# Design review: a minibinder against a bacterial DUF1232 protein

The target is a bacterial DUF1232 domain-containing protein. Its site is a mostly helical surface of hydrophobic side chains bordered by basic ones.

Target sequence: MNLVKAKKEAQKYIKLMPKFLKLLYKLLKDPRVPAKDKTILAAAIVYLMNPLDFIPDMIPFFGMVDDLYLVGLALLRLLYHTNEQVLRDNWEGEEDIVSLVKKIVEIGVKLLPPRVRESVLGSFE

Starting binder, 63 residues: SPMEDFLLDIADIVIRQHREHPSDEVIDNSALVAYLLAPLSPEASRRLATAVEEVRREKAAAQ

Predicted structure:
């Protein structure tokens, strides 16, 4: 998959961002989620609501992809520390949330420089 | 406002988590949440930052 195709596919998932934010908030309240994962969920939610983004946001599309990738990483980390049912119980969309998380992270990894991509893949082993 | 209420709720949840589980990672992440809250809700940020400092002092005193 080339970078152009990866960016187009990411735009498809950006439409789901409101549902992802709701999912993060529901997981924040779910007692099955460990405390350290809850603090990461809270940080992700607040970051996504910050209008400044942190500097510099010269390309709005890249800001949207970063937000989507942040969601994917937070949820993938949660899959490692809990189980798929925790995500499924809290997801209100029609899509398979586990498949969505894996696809979003895969797309984000492909948009990263190779050095960063290797580090990210290693951290989820 | 509904937005302010939402942000205060997030702060309250984080306060409970880091008090129940005061690991260095949880405490540092809670401080990060307070930092991110500041431009959105100074009150939520203040509540969480105060709670973080309290837990840090309690943890330091227990050593």
């Amino acid at each position: 998959m080339n970078l152009v195709k990866a960016k187009k596919e990411a735009q498809k998932y950006i439409k789901l961002m409101p549902k992802f934010l709701k999912l993060l908030y529901k997981l924040l309240k779910d007692p099955r989620v460990p405390a350290k994962d809850k603090t990461i969920l809270a940080a992700a939610i607040v970051y996504l609501m910050n209008p400044l983004d942190f500097i510099p946001d010269m390309i709005p599309f890249f800001g949207m992809v970063d937000d989507l990738y942040l969601v994917g990483l937070a949820l993938l980390r949660l899959l490692y520390h809990t189980n798929e049912q925790v995500l499924r119980d809290n997801w209100e969309g029609e899509e398979d949330i586990v498949s969505l998380v894996k696809k979003i992270v895969e797309i984000g990894v492909k948009l990263l420089p190779p050095r960063v991509r290797e580090s990210v893949l290693g951290s989820f082993e | 406002s509904p937005m302010e209420d939402f942000l205060l709720d997030i702060a309250d949840i984080v306060i409970r988590q880091h008090r129940e589980h005061p690991s260095d990672e949880v405490i540092d992440n809670s401080a990060l949440v307070a930092y991110l809250l500041a431009p959105l809700s100074p009150e939520a940020s203040r509540r969480l930052a105060t709670a973080v400092e309290e837990v840090r002092r309690e943890k330091a005193a227990a050593q």

The binder meets the site with its first two helices. All structures and binding outcomes here are computed predictions, not measurements. Each mutant is made from, and compared with, the best design so far.

## The hydrophobic patch and its edge

The first mutant changes F to L at position 6 in helix 1 and L to M at position 40 in helix 2. Binder F6 rests on target Y25, I45 and M49, and binder L40 on target M49 and N50. The takeaway is that predicted binding holds about steady, and the starting design stays.

L6 loses target I45, M40 keeps leucine's partners, and binder I10 gains target A42 and V46. These hydrophobic replacements probably just redistribute the packing.

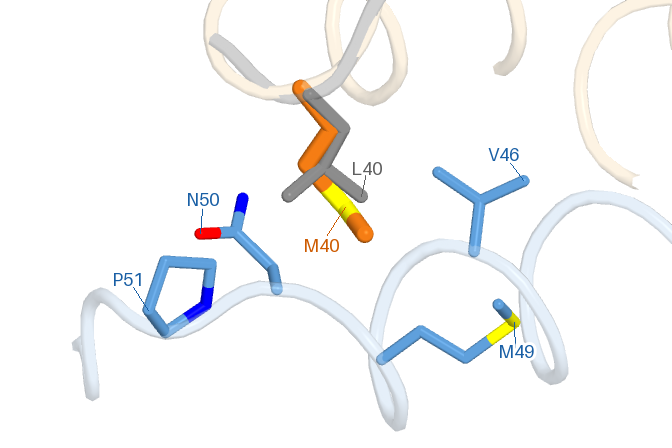
L to M at position 40 beside target V46, M49, N50 and P51, with the old side chain gray, the new one orange and target residues blue. These views use one predicted model apiece and draw its polar contacts as dashes; only those that persist from model to model count as bonds in the text.

The next change is L to I at position 36, where the helix 2 leucine lies against target A43, V46 and Y47. With it introduced, predicted affinity falls sharply. No reliable bound arrangement emerges. Isoleucine branches closer to the backbone than leucine, so the difficulty is probably one of shape.

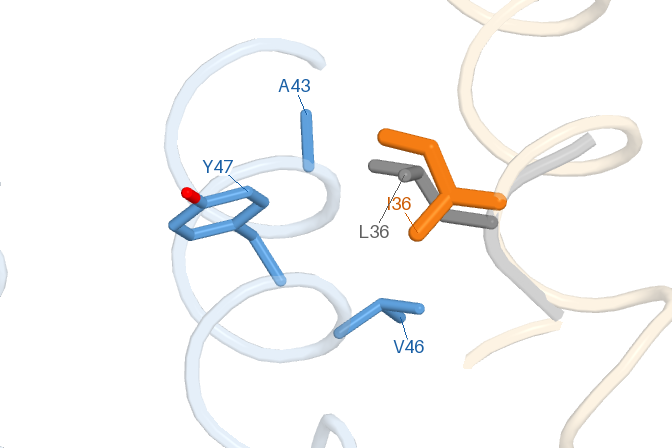
L to I at position 36, with target A43, V46 and Y47.

In helix 1, a mutant combines D to Y at position 9 with I to M at position 13. Binder D9 hydrogen-bonds to target Y25 and forms a salt bridge with K29, while binder I13 touches target L28 and K29. This form is predicted to grip far less tightly, and its placement is uncertain. Losing the charge pair could be responsible, as could the more flexible methionine.

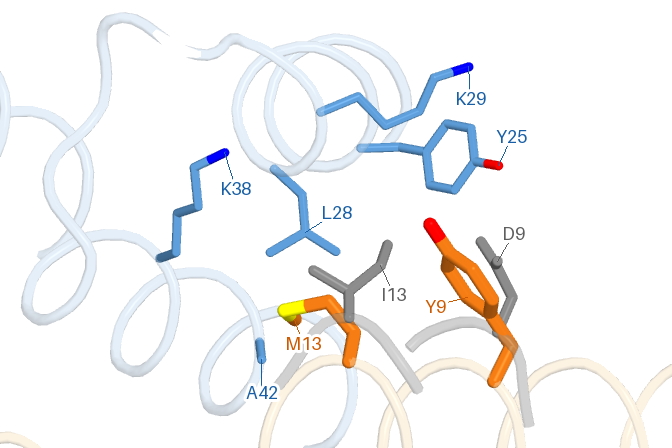
D to Y at position 9 and I to M at position 13, near target Y25, L28 and K29.

L to I at position 36 returns, now with L to I at position 32. Binder L32 only grazes target A43, whereas L36 covers target A43, V46 and Y47. The computed verdict is detrimental.

I32 makes no lasting contact, and I36 keeps target A43 and V46 but loses Y47, again suggesting a poorer fit. The contacts do not explain why the pair fares less badly than I36 alone.

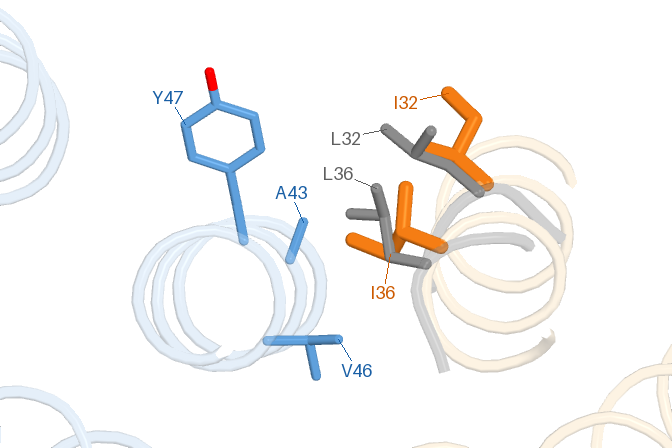
L to I at positions 32 and 36, with target A43, V46 and Y47.

Another mutant carries I to W at position 10 and L to F at position 40. Binder I10 sits against target Y25 and L28, and binder L40 against target M49 and N50. The modelled interaction is greatly weakened, leaving no dependable complex. One or both aromatic rings may be too bulky for the space between the proteins.

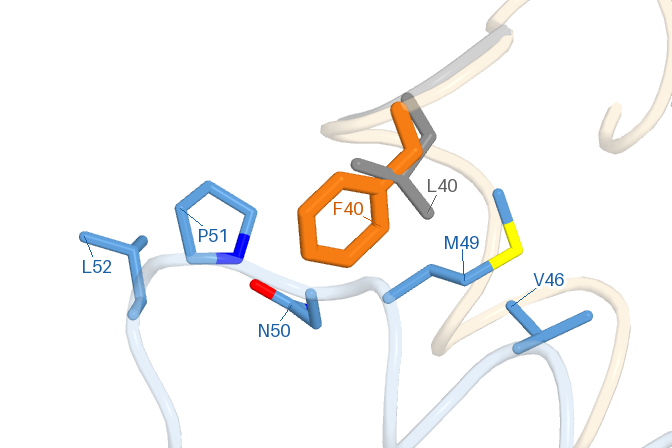
L to F at position 40, overlaid on the earlier design's pose near target V46, M49, N50 and P51.

Next come L to D at position 7 and I to L at position 10. Binder L7 touches target M49, and binder I10 touches target Y25 and L28. Here predicted binding deteriorates severely, and the binder cannot be placed with confidence. A carboxylate against methionine is a plausible cost, though the reshaped side chain at position 10 may contribute.

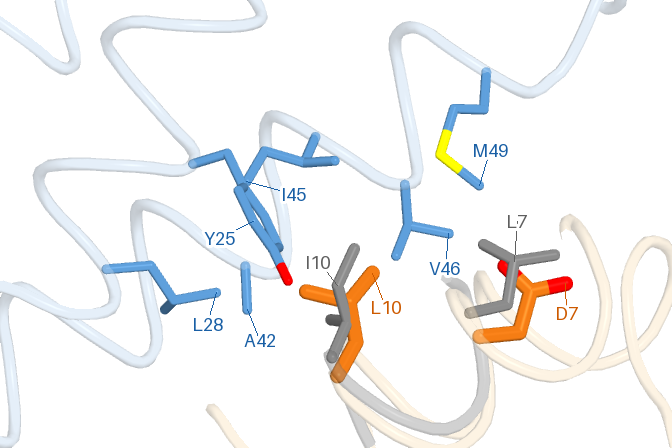
L to D at position 7 and I to L at position 10, near target Y25, L28 and M49.

## Helix 3 and the contact faces of helices 1 and 2

V to T at position 52 alters a helix 3 residue with no steady hold on the target. With this change, predicted affinity rises, and the mutant becomes the best design so far.

T52 makes no steady contact either. Threonine adds a hydroxyl to a valine-like shape and may act through the binder's own fold, but the contacts offer no explanation.

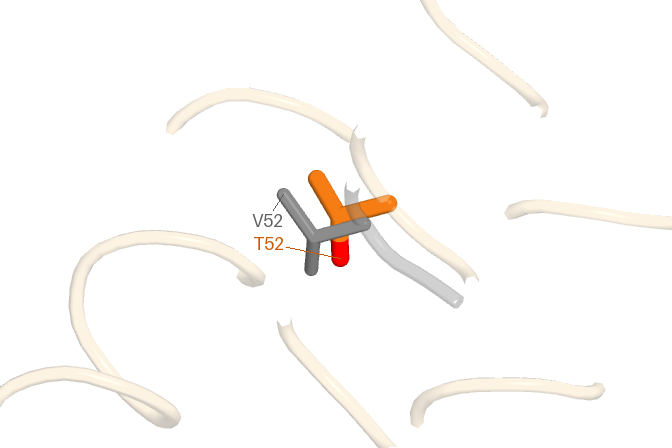
V to T at position 52, with no target residue near enough to draw.

On the T52 background, a mutant pairs L to F at position 36 with L to Y at position 40. Here binder L36 meets target A43 and V46, and binder L40 meets target M49. The expected grip is far looser, with no trustworthy pose. The rings may crowd the target surface, although their separate effects are unknown.

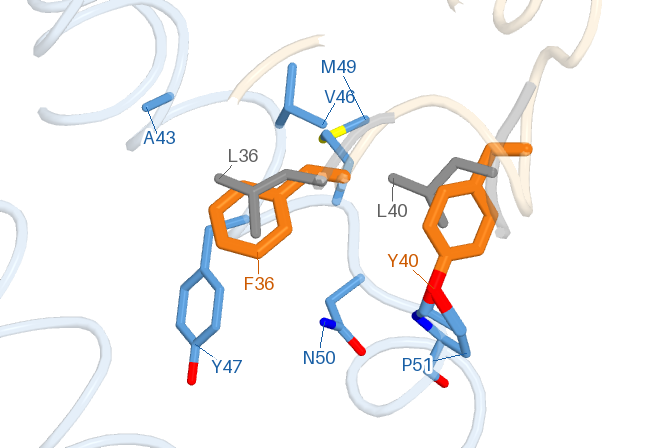
L to F at position 36 and L to Y at position 40, near target A43, V46, Y47 and M49.

The following mutant has V to D at position 14 and L to I at position 40. Binder V14 brushes target T39 and A42, while binder L40 leans on target M49. The predicted effect is strongly detrimental, and no clear binding mode appears. Aspartate may be partly buried without a countercharge, or isoleucine may fit poorly.

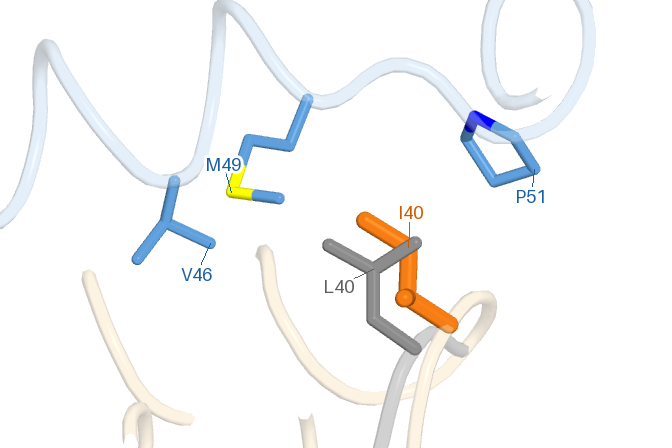
L to I at position 40, overlaid on the earlier design's pose beside target V46, M49 and P51.

L to V at position 36 replaces the leucine lying on target A43 and V46. In this mutant the modelled interaction is much weaker, with no reliable contacts to inspect. Valine is shorter and, like isoleucine, branches near the backbone, which supports the inference that leucine's shape matters here.

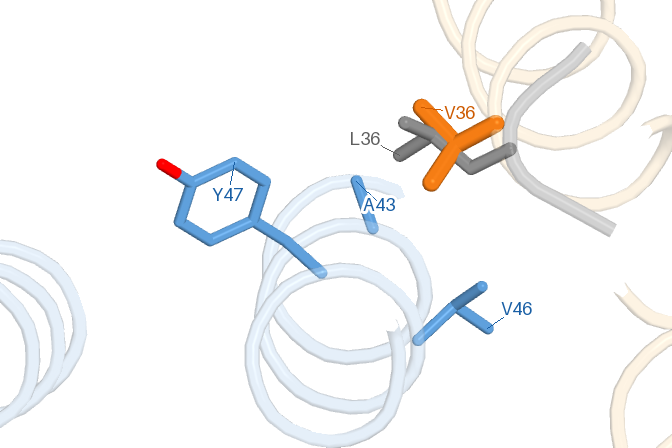
L to V at position 36, with target A43, V46 and Y47.

I to L at position 13 comes with L to E at position 37. Binder I13 contacts target L28, and binder L37 contacts target V46. The takeaway is a steep decline in predicted binding, with the complex left uncertain. Glutamate would be costly to strip of water against valine, though the position 13 change may share the blame.

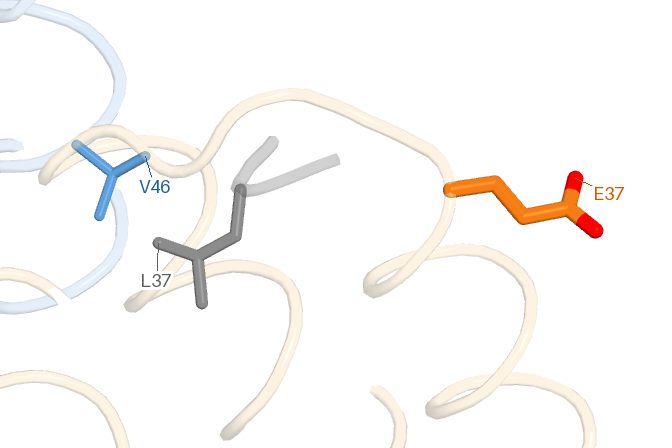
L to E at position 37, overlaid on the earlier design's pose beside target V46.

F to Y at position 6 adds a hydroxyl to a ring that, in the best design so far, touches target Y25 and I45. With tyrosine introduced, computed affinity falls.

Y6 keeps target Y25 and trades I45 for M49. Binder L7 and I10 regain target M49 and L28 respectively, and binder D9 regains its salt bridge to target K29. The hydroxyl may suit this nonpolar patch poorly, but the contacts alone do not account for the decline.

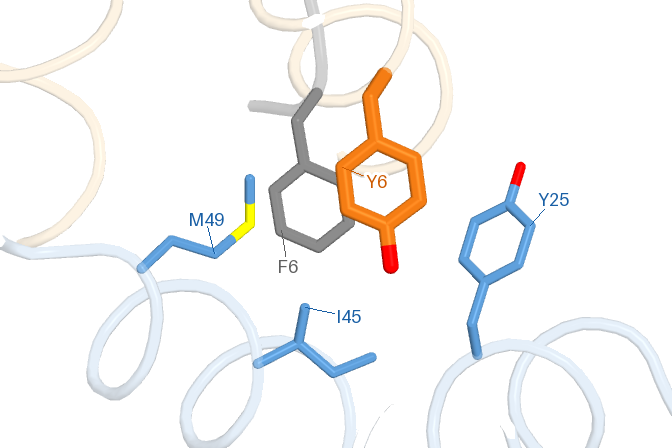
F to Y at position 6, with target Y25, I45 and M49.

## The basic rim and positions beyond it

A mutant in helix 2 joins E to Q at position 25 with L to P at position 37. Binder E25 lies along target K36 and forms a salt bridge with R77, while binder L37 covers target V46. This form is predicted to hold the target far less tightly, and it has no convincing pose. Proline probably disrupts the helix, and glutamine removes the charge needed for the bridge. Either could matter.

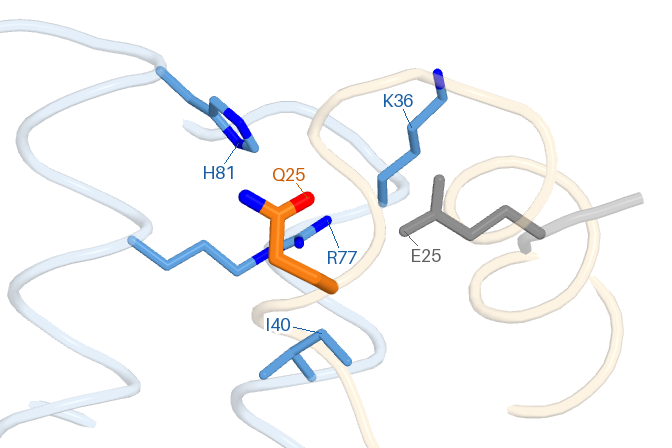
E to Q at position 25, overlaid on the earlier design's pose near target K36, I40, R77 and H81.

The next pair is F to V at position 6 and Q to E at position 17. Binder F6 touches target Y25 and I45, and binder Q17 touches target K38. The computed verdict is beneficial, and both changes join T52 in the best design so far.

V6 retains only target Y25. E17 touches target A35 and K38 and forms a salt bridge with that lysine. Binder L7, D9 and I10 recover the same contacts as in the Y6 mutant, so those alone are unlikely to explain the gain. The new charge pair is a plausible cause, but neither change is tested alone.

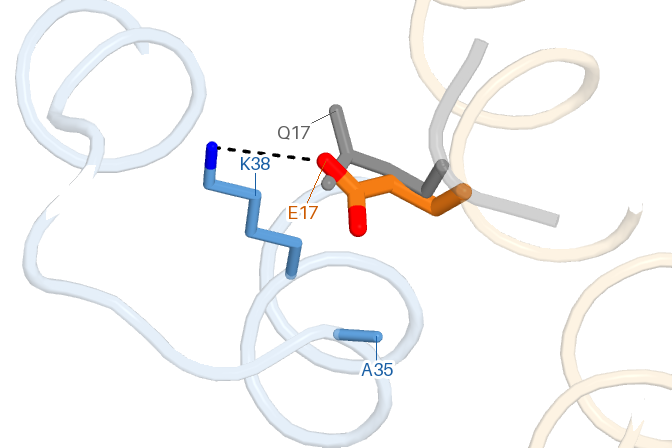
Q to E at position 17, with target A35 and K38.

E to Y at position 25 replaces the glutamate that rests on target K36 and pairs with R77. In this mutant the predicted interaction is weakened.

The new tyrosine touches target K36 and I40, but the salt bridge is gone and binder V26 loses target A35. The added packing apparently does not repay those losses.

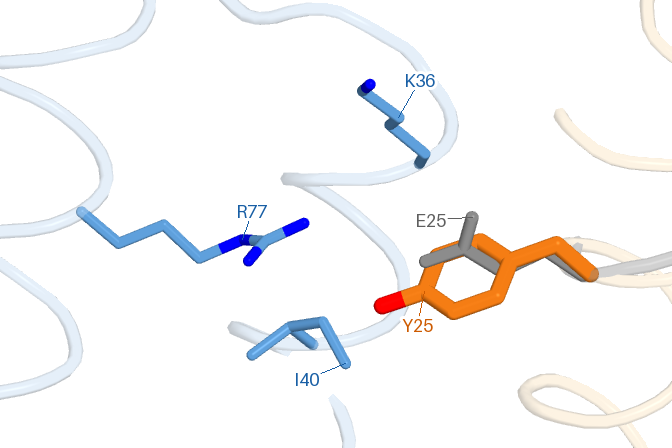
E to Y at position 25 near target K36, I40 and R77, with the old binder overlaid on the new pose.

H to V at position 18 in helix 1 accompanies R to A at position 46 in helix 3. Neither original residue contacts the target consistently. Predicted binding improves, and both changes are kept.

Binder V18 and A46 also lack steady target contacts, leaving the gain unexplained. Removing an arginine may ease the approach to a basic site, or the pair may affect the binder's fold.

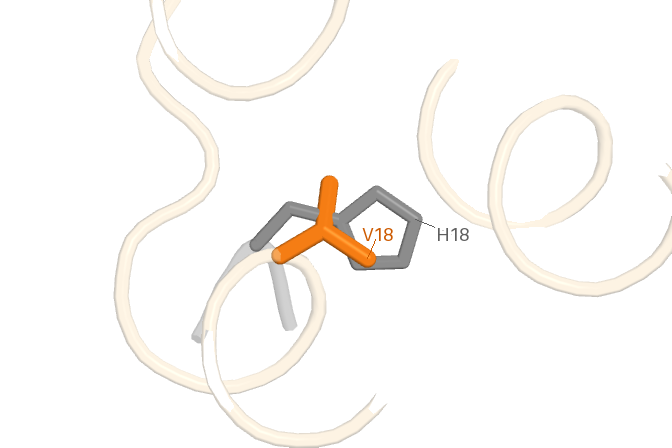
H to V at position 18, with no target residue near enough to draw.

## The whole interface

This mutant is the best design overall, with far better predicted binding than the start and a confidently modelled interface. It carries F to V at position 6, Q to E at position 17, H to V at position 18, R to A at position 46 and V to T at position 52.

Final binder: SPMEDVLLDIADIVIREVREHPSDEVIDNSALVAYLLAPLSPEASARLATATEEVRREKAAAQ

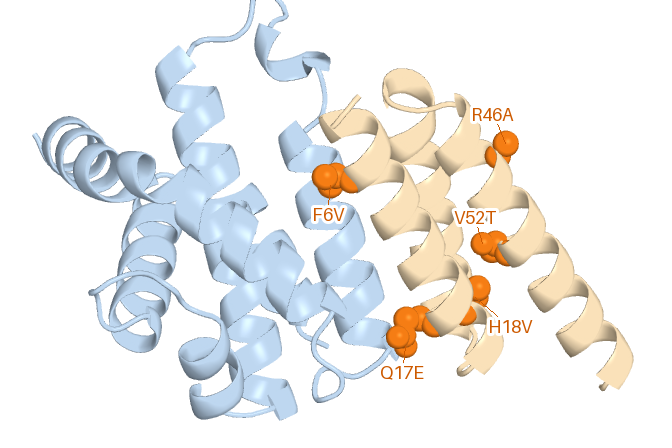
The final complex, with the target pale blue, the binder pale orange and side chains that differ from the start as orange spheres.

The predictions favor an aliphatic core. Binder M3, L7 and L40 gather around target M49, while binder I10, I13, V33, L36 and L37 cover the patch formed by target Y25, L28, A42, A43, I45 and V46. The clearest preference is for leucine over isoleucine or valine at position 36. Position 6 accepts leucine or valine, and position 40 methionine, at least alongside their partner changes.

Around that core, the predictions favor acids facing the target's bases: binder D9, E17 and E25 opposite target K29, K38 and R77 respectively. Binder N29 supplies a hydrogen bond to target T39, though it is never varied. Positions outside the interface also merit attention.

The predictions argue against tyrosine at positions 6 and 25. On the weaker evidence of paired changes, they also disfavor aromatics at positions 9, 10, 36 and 40, acids at positions 7, 14 and 37, and proline within helix 2.